The target is an ACT domain-containing protein from an unclassified Hydrogenophaga: MPAEHHLPTLLKQMAPSVHPEVFVFCCFSNGRLPEALSPVGSFHEPEGLTAIVPLRQAQALGLAFQFESRMVTLTIHSALDAVGFLARISAALASQGIACNVVSAFHHDHLFVPRDRLDDALRALDELSRSG

The starting antibody Fv, numbered sequentially along each chain, is: VH: EVQLVESGGGLVQPGGSLRLSCAASGFNINVNAIHWVRQAPGKGLEWVGWIWPEVGSTDYADSVKGRFTISADTSKNTAYLQMNSLRAEDTAVYYCARERYVFDYWGQGTLVTVSS VL: DIQMTQSPSSLSASVGDRVTITCRASQDIKKELAWYQQKPGKAPKLLIYSASRLHSGVPSRFSGSGSGTDFTLTISSLQPEDFATYYCQQSYDPPGTFGQGTKVEIK

Computed backbone of the complex, before any changes:
């Protein structure tokens, strides 16, 4: 599918899909990812390697973690250079007091929202999709 | 329109193997969770496992761990349930279902009977 | 795992009756509860998600309420096509677990 650039189309057709796992953010100060982890995303920072991993994996390895979250994948194929999509999403969630960490990947935007706020986040996205 | 169609059910002896298919249309399975849920005759719904096909991550109910494997072929838009070491208690109708936030679409089910 | 307990396990009712089914979670699941309807020989169908939101195409006589641990499905005026088994399911903590079902039978 070609990537979508048109903001009204992105908003109307974002079609969120919630991953079944609970995810957490870990940091590895030595910059190395343990073999047993299957991150959905990672980022090298001066403080170490940030990795977003299933809670069950972090718990099995006894890792420190933050931000128990659900991953909401926006199933529309969004262009990396599209303008306004994440801005509208972030504003809608912020207006409801919902934290959101975003990974804008090659094909999709993935939202990480607090596990206790998932229903509220999905309602906010649905309202945004209708109101455009 | 979104549709899921299970196939591959049948009669199998205890200890045998069977592979079920879940063919999806109207959406791509690769960024959606596909679940298998079973229902023994006259009983309630029992979750079996899920796959997130993009990366092939899976999870399983304790009752089937080590015996059942869920896989997907995204080029065919199809998920699979490989059932090995089958037991009489595995007798059930097997459904596949899409989860975006809840199980919003289910297939019609396919019957697996495990008996001598 | 979060256990889901439905009450009653079955009930008999007449067309036009108001029917109430409850579902209790073993721990706080916020509003992450769905209700499904299943007729004999058919796959389950989604009725309600997020405790109270009707799925597209579901008649307005169906409603859901509750949060935390106690949830209710209500059918305001039972119709002949509503005789079925109803299941709740939590989606707060993987794996999502189902209640044992409530069978609604014609009186």
């Amino acid at each position: 599918m070609p990537a979508e650039h048109h903001l009204p189309t992105l908003l109307k057709q974002m079609a969120p899909s919630v991953h079944p796992e609970v995810f957490v953010f870990c940091c590895f100060s030595n910059g190395r990812l343990p073999e047993a982890l299957s991150p959905v995303g990672s980022f090298h920072e001066p403080e170490g390697l940030t990795a977003i991993v299933p809670l069950r994996q972090a718990q099995a390895l006894g890792l420190a973690f933050q931000f128990e979250s659900r991953m909401v994948t926006l199933t529309i194929h969004s262009a990396l250079d599209a303008v306004g999509f994440l801005a509208r999403i972030s504003a809608a969630l912020a207006s409801q007091g919902i934290a959101c960490n975003v990974v804008s990947a090659f094909h999709h935007d993935h939202l990480f929202v607090p596990r206790d706020r998932l229903d509220d986040a999905l309602r906010a996205l649905d309202e945004l999709s209708r109101s455009g | 329109e979104v549709q899921l169609v299970e196939s591959g059910g049948g009669l199998v002896q205890p200890g045998g193997s069977l592979r079920l298919s879940c063919a999806a249309s109207g959406f791509n399975i690769n960024v959606n969770a596909i679940h298998w849920v079973r229902q023994a005759p006259g009983k309630g719904l029992e979750w079996v496992g899920w796959i997130w096909p993009e990366v092939g991550s899976t999870d399983y109910a304790d009752s089937v761990k080590g015996r059942f494997t869920i896989s997907a072929d995204t080029s065919k838009n199809t998920a699979y349930l490989q059932m090995n070491s089958l037991r009489a208690e595995d007798t059930a109708v097997y459904y596949c279902a899409r989860e975006r936030y809840v199980f919003d679409y289910w297939g019609q089910g396919t019957l697996v009977t495990v008996s001598s | 795992d979060i256990q889901m307990t439905q009450s009653p396990s079955s009930l008999s009712a007449s067309v036009g009756d108001r029917v109430t089914i409850t579902c209790r979670a073993s721990q706080d699941i916020k509003k992450e509860l769905a209700w499904y309807q299943q007729k004999p020989g058919k796959a389950p169908k989604l009725l309600i998600y997020s405790a109270s939101r009707l799925h597209s195409g579901v008649p307005s006589r169906f409603s859901g309420s509750g949060s935390g641990t106690d949830f209710t499905l209500t059918i305001s005026s039972l119709q002949p096509e509503d005789f079925a088994t109803y299941y709740c399911q939590q989606s707060y903590d993987p794996p999502g677990t189902f209640g044992q079902g409530t069978k609604v039978e014609i009186k």

All structures and binding changes here are computed predictions, not laboratory measurements.

Does the variant with heavy-chain W52F and R100D and light-chain K31Y show enhanced affinity over the starting design, our first reference? No, predicted affinity is greatly diminished. Heavy-chain Trp52 lies against target Val18, His19, Pro20 and Thr73, whereas the smaller phenylalanine reaches only His19 and Pro20. Heavy-chain Asp100 loses the arginine's backbone hydrogen bond to target Val18, and light-chain Tyr31 finds no lasting partner. A looser hold around target Val18 is the likely cost.

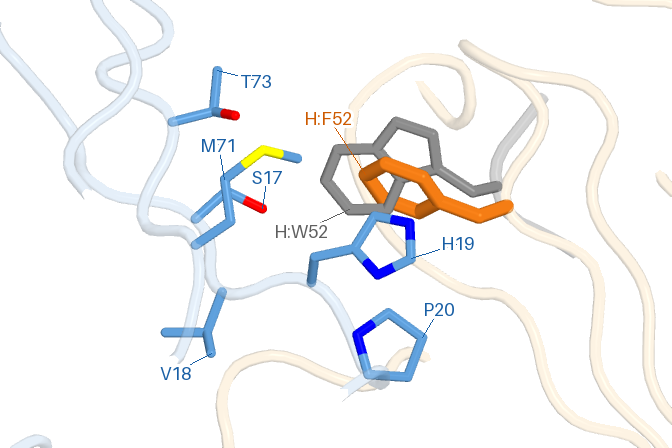
Heavy-chain W52F, old side chain gray and new orange, with target Ser17 to Pro20, Met71 and Thr73 in blue. Each close-up shows one of several predicted models, with close polar atoms joined by dashes; some don't hold up in repeat predictions, and the text doesn't count them.

Should I prioritize heavy-chain V31I and N32Y with light-chain P94I when choosing binders to make? No, predicted binding falls. Heavy-chain Ile31 loses touch with target Thr73, and heavy-chain Tyr32 merely rests on target Ser17, where asparagine made a hydrogen bond. Light-chain Ile94 trades target Val22 for Pro20 and Arg56. The new packing apparently fails to cover the losses.

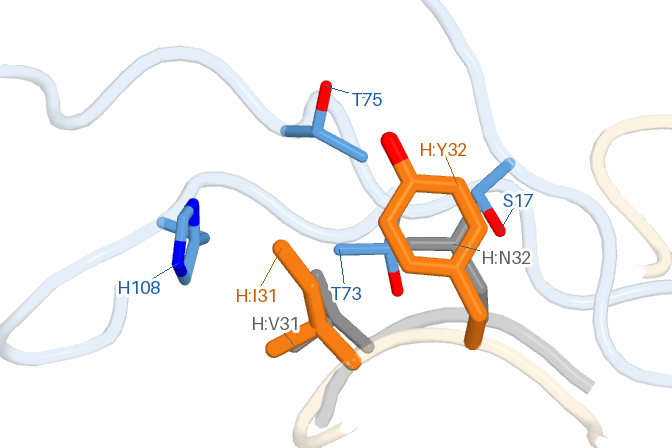
Heavy-chain V31I and N32Y with target Ser17, Thr73, Thr75 and His108.

Is the heavy-chain V31Q variant going to bind worse? Yes, it is predicted to. The backbone hydrogen bond to target Ser17 survives, but valine's packing against target Thr73, Thr75 and His108 disappears. This patch seems to want nonpolar cover, which a flexible, polar glutamine supplies poorly.

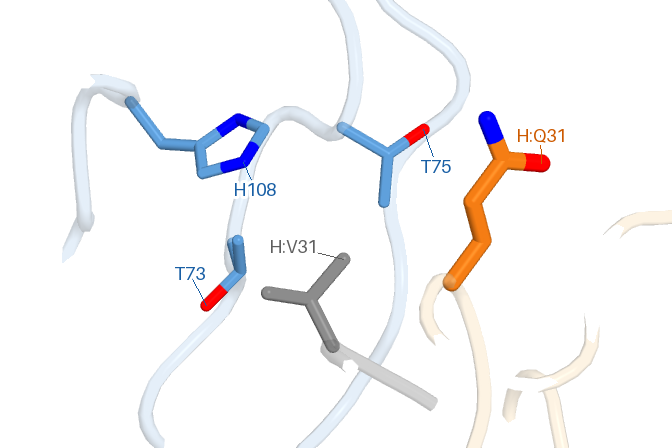
Heavy-chain V31Q with target Thr73, Thr75 and His108.

Is binding preserved with light-chain S50D, D93P and P94I? No, predicted binding is sharply reduced. In the reference, light-chain Ser50 hydrogen-bonds to target Asp119, and light-chain Asp93 pairs with target Arg115. The variant cannot be placed reliably on the target, so a charge clash with Asp119 and loss of the Arg115 salt bridge are only possible explanations.

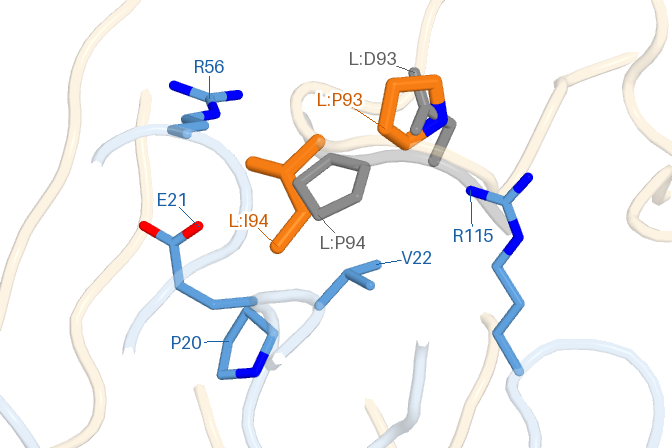
Light-chain P94I and D93P with target Pro20, Glu21, Val22, Arg56 and Arg115.

Does light-chain Y92N enhance affinity over the reference? No, modelled affinity is diminished. Asparagine keeps the backbone hydrogen bond to target Arg115 but gives up tyrosine's packing there and its hydrogen bond to target Asp116. Light-chain Glu32 also loses its salt bridge to target Arg70, suggesting that the ring supports its neighbors.

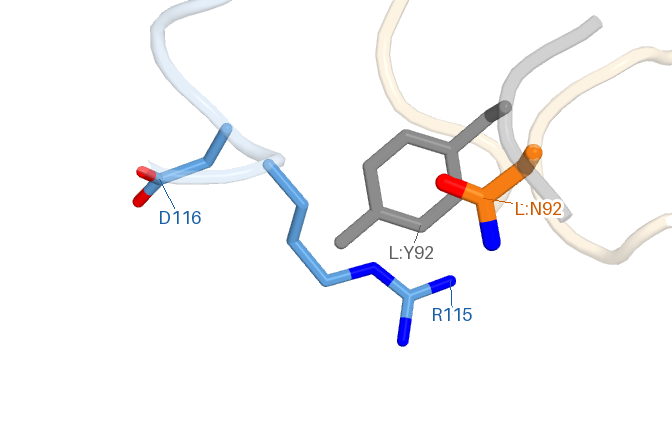
Light-chain Y92N with target Arg115 and Asp116.

Should I prioritize heavy-chain V31N, W52Y and E54L? Yes, predicted binding rises, and this becomes the reference. Heavy-chain Tyr52 still lies along target Val18 to Pro20 and adds a hydrogen bond to Ser17. Heavy-chain Asn31 leaves target Thr73 and Thr75, but heavy-chain Leu54, replacing an unengaged glutamate, now covers them, perhaps making a polar residue 31 affordable. The binder also shifts on the target, so no single swap can take the credit.

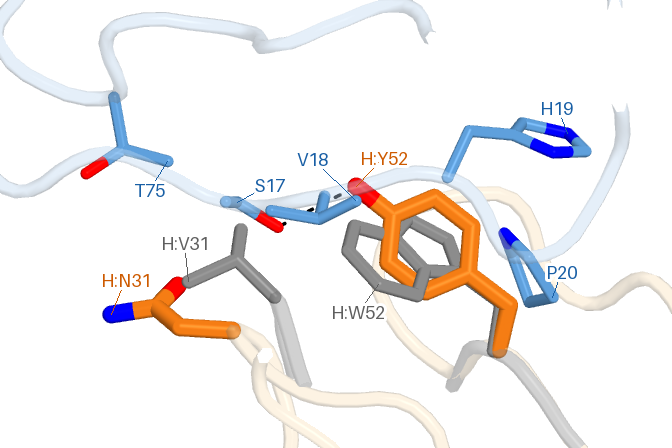
Heavy-chain W52Y and V31N, the old binder laid onto the new pose, with target Ser17 to Pro20 and Thr75.

Will heavy-chain N31L and Y52L with light-chain Y92G bind worse? Yes, far worse in the prediction. Heavy-chain Leu52 loses the hydrogen bond to target Ser17 and the contact with Val18, while light-chain Gly92 has no side chain to lay against target Arg115. Heavy-chain Leu31 gains target Thr75, but removing the aromatic rings probably outweighs that.

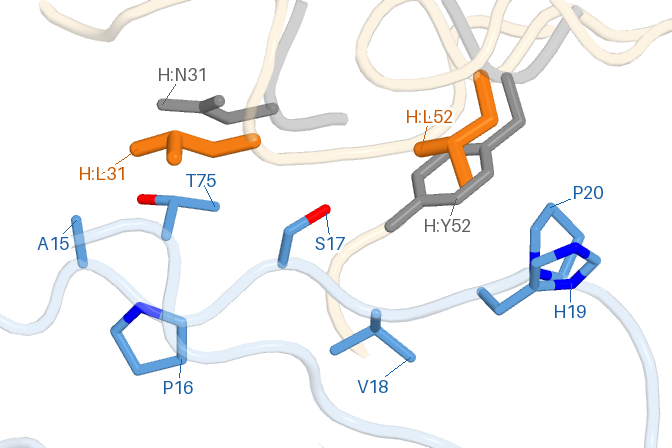
Heavy-chain Y52L and N31L with target Ala15 to Pro20 and Thr75.

Is binding preserved with heavy-chain N31V and V55R and light-chain H55Q? Yes, predicted binding is essentially preserved, and the reference stays. Heavy-chain Val31 adds packing against target Ser17, heavy-chain Arg55 reaches target Val40 and Met71, and light-chain residue 55 remains unengaged. The contacts do not explain why these additions bring no gain.

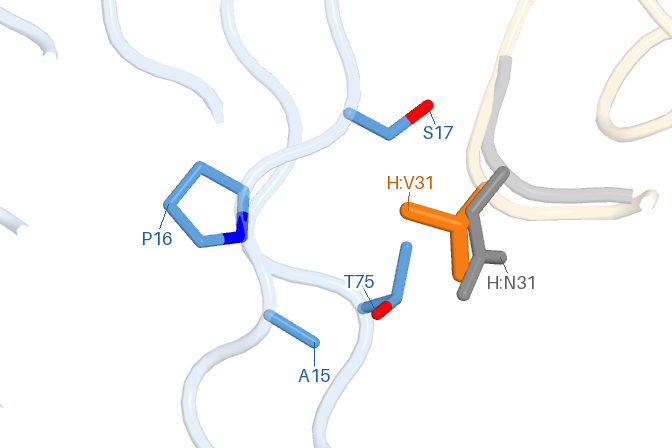
Heavy-chain N31V with target Ala15, Pro16, Ser17 and Thr75.

Does heavy-chain S57D enhance affinity? No, computed affinity is comparable, so the reference is unchanged. Serine only grazes target His19, whereas aspartate hydrogen-bonds to it. The bond may do little more than repay the cost of taking a carboxylate out of water.

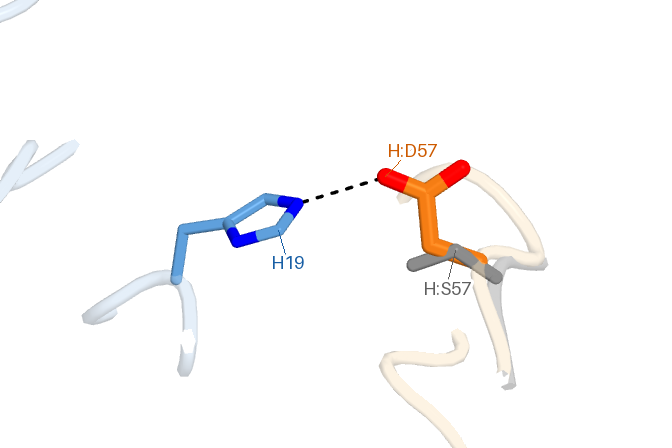
Heavy-chain S57D with target His19.

Should I prioritize heavy-chain Y101V? Yes, binding is expected to rise, and the swap joins the reference. Tyrosine touches target Leu118 and Asp119, while valine touches only Asp119 in this round. A compact side chain may fit more easily against this helix, though the contacts alone do not explain the gain.

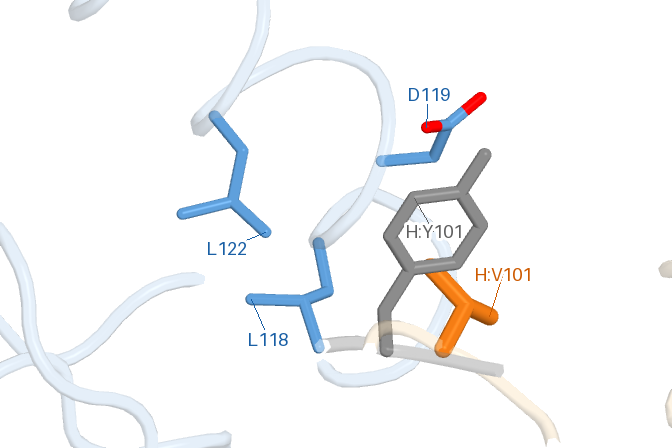
Heavy-chain Y101V with target Leu118, Asp119 and Leu122.

Is the variant with heavy-chain S57D and D59R and light-chain P94Y going to bind worse? No, it is predicted to bind better, and all three swaps are carried forward. Heavy-chain Asp57 again bonds to target His19, and light-chain Tyr94 makes no lasting contact. Heavy-chain Arg59, replacing an unengaged aspartate, forms a salt bridge with target Glu21 and lies against target Arg56 despite their shared charge. Since S57D alone was neutral, the arginine is a plausible contributor, but this round does not isolate it.

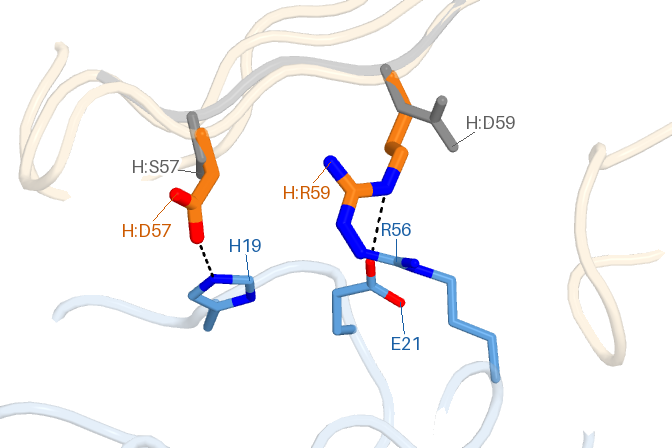
Heavy-chain D59R and S57D with target His19, Glu21 and Arg56.

Is binding preserved with heavy-chain E99M? No, modelled binding is reduced. Glutamate forms a salt bridge with target Arg70, while uncharged methionine finds no steady partner. Heavy-chain Asn30 and Asn31 also lose their backbone hydrogen bonds to target Ser17 and Val18, so the charge pair may help seat the neighboring loop.

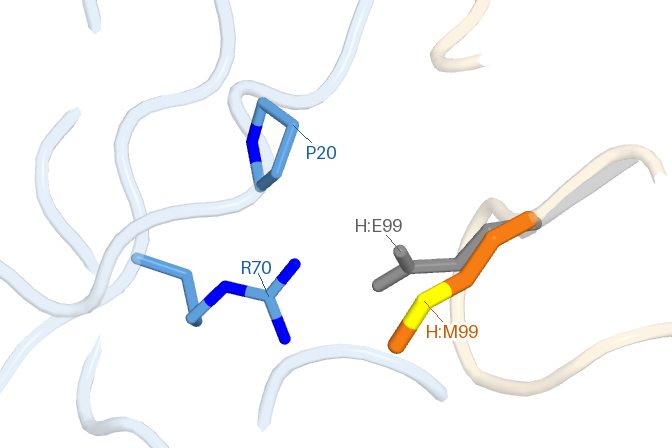
Heavy-chain E99M with target Pro20 and Arg70.

Do heavy-chain Y52F, R59D and R100D enhance affinity? No, predicted affinity is greatly diminished. Heavy-chain Phe52 keeps the ring packing but lacks a hydroxyl to bond with target Ser17. Heavy-chain Asp59 forfeits the salt bridge to target Glu21, and heavy-chain Asp100 only brushes target Leu122, where arginine packed. The added negative charge may also suit this target's acidic patches poorly.

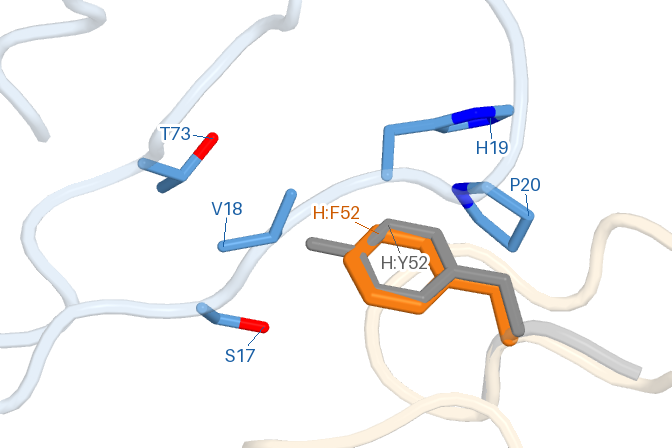
Heavy-chain Y52F with target Ser17 to Pro20 and Thr73.

Should I prioritize heavy-chain A33M with light-chain Y49R and R53K? No, predicted binding falls steeply. Light-chain Tyr49 hydrogen-bonds to target Asp119 and Arg123; arginine pairs with the former but brings positive charge near the latter. Light-chain Lys53 keeps the salt bridges to target Asp119 and Asp120. Heavy-chain Met33 still meets target Pro20, yet its loop loses backbone bonds to target Ser17 and Val18. Crowding, repulsion or both could be responsible.

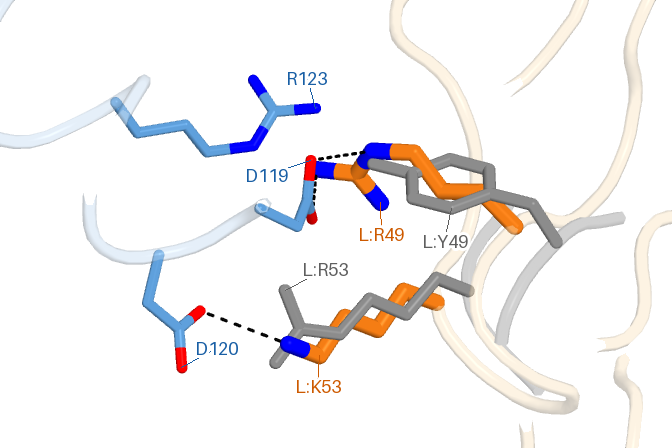
Light-chain Y49R and R53K with target Asp119, Asp120 and Arg123.

Will the heavy-chain Y52D, D57E and R59K variant bind worse? Yes, it is expected to bind far worse. Heavy-chain Asp52 retains only target Pro20 from tyrosine's broad footprint. Heavy-chain Glu57 keeps the bond to target His19 but approaches the like-charged Glu21, which heavy-chain Lys59 scarcely reaches. Light-chain Asp93 gains a salt bridge to target Arg56, apparently too little compensation.

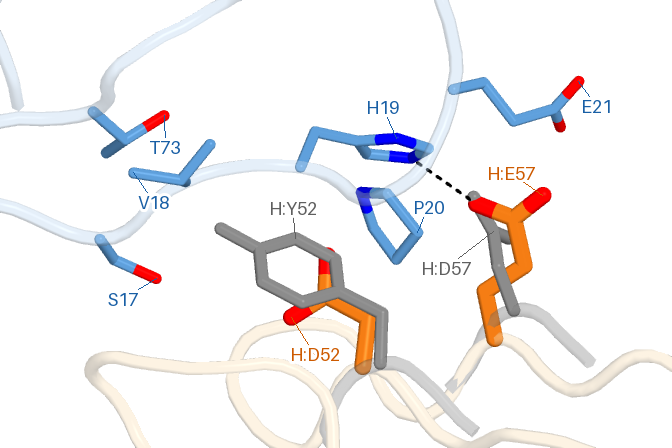
Heavy-chain Y52D and D57E with target Ser17 to Glu21 and Thr73.

Is binding preserved with heavy-chain N31G and E99K and light-chain Y49K? No, computed binding is reduced. Heavy-chain Gly31 keeps the backbone bond to target Val18 but no longer rests on Ser17, and heavy-chain Lys99 cannot pair with target Arg70. Light-chain Lys49 gains a salt bridge to target Asp119 as light-chain Arg53 loses its own, and it sits near the positive target Arg123. As with E99M, losing the glutamate probably contributes.

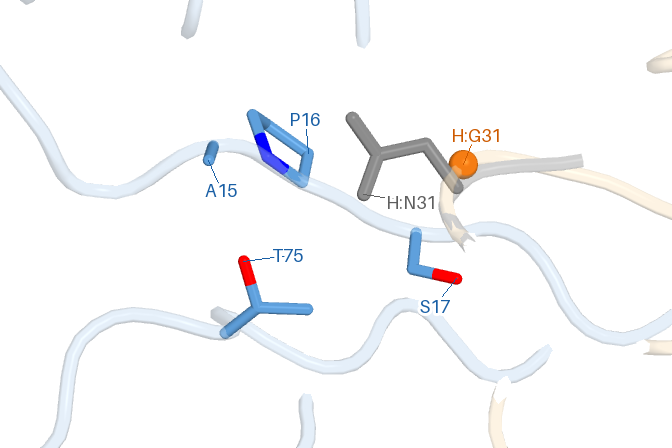
Heavy-chain N31G with target Ala15, Pro16, Ser17 and Thr75.

The best design carries heavy-chain V31N, W52Y, E54L, S57D, D59R and Y101V with light-chain P94Y. Its interface is confidently modelled, and it is predicted to bind far better than the start: VH: EVQLVESGGGLVQPGGSLRLSCAASGFNINNNAIHWVRQAPGKGLEWVGWIYPLVGDTRYADSVKGRFTISADTSKNTAYLQMNSLRAEDTAVYYCARERVVFDYWGQGTLVTVSS VL: DIQMTQSPSSLSASVGDRVTITCRASQDIKKELAWYQQKPGKAPKLLIYSASRLHSGVPSRFSGSGSGTDFTLTISSLQPEDFATYYCQQSYDYPGTFGQGTKVEIK

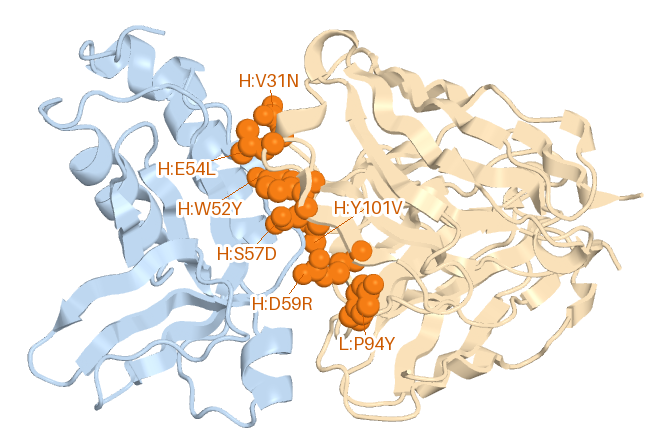
The final complex, target pale blue and binder pale orange, with side chains that differ from the start as orange spheres.

The predictions favor a binder that holds target Ser17 to Glu21 closely. That means a tyrosine at heavy-chain 52 for both packing and hydrogen bonding, backbone bonds from heavy-chain 30 and 31, and heavy-chain Trp50 and a small Ala33 against target Pro20. Target Thr73 and Thr75 appear to want nonpolar cover, supplied by heavy-chain Leu54 or, at the start, Val31. Charges are best matched locally: heavy-chain Arg59 to target Glu21, heavy-chain Glu99 to target Arg70, and light-chain Arg53 to target Asp119 and Asp120. Around target Arg115 to Arg123, the favored side chains are a compact heavy-chain Val101 and light-chain Tyr49 and Tyr92.

The predictions disfavor removing the rings at heavy-chain 52 or light-chain 92, losing the acid at heavy-chain 99, and placing aspartate at heavy-chain 100 or a positive charge at light-chain 49. Single swaps support the preferences at heavy-chain 99 and 101 and light-chain 92, and the value of covering the target's threonines; the rest is inferred from combined swaps and modelled contacts.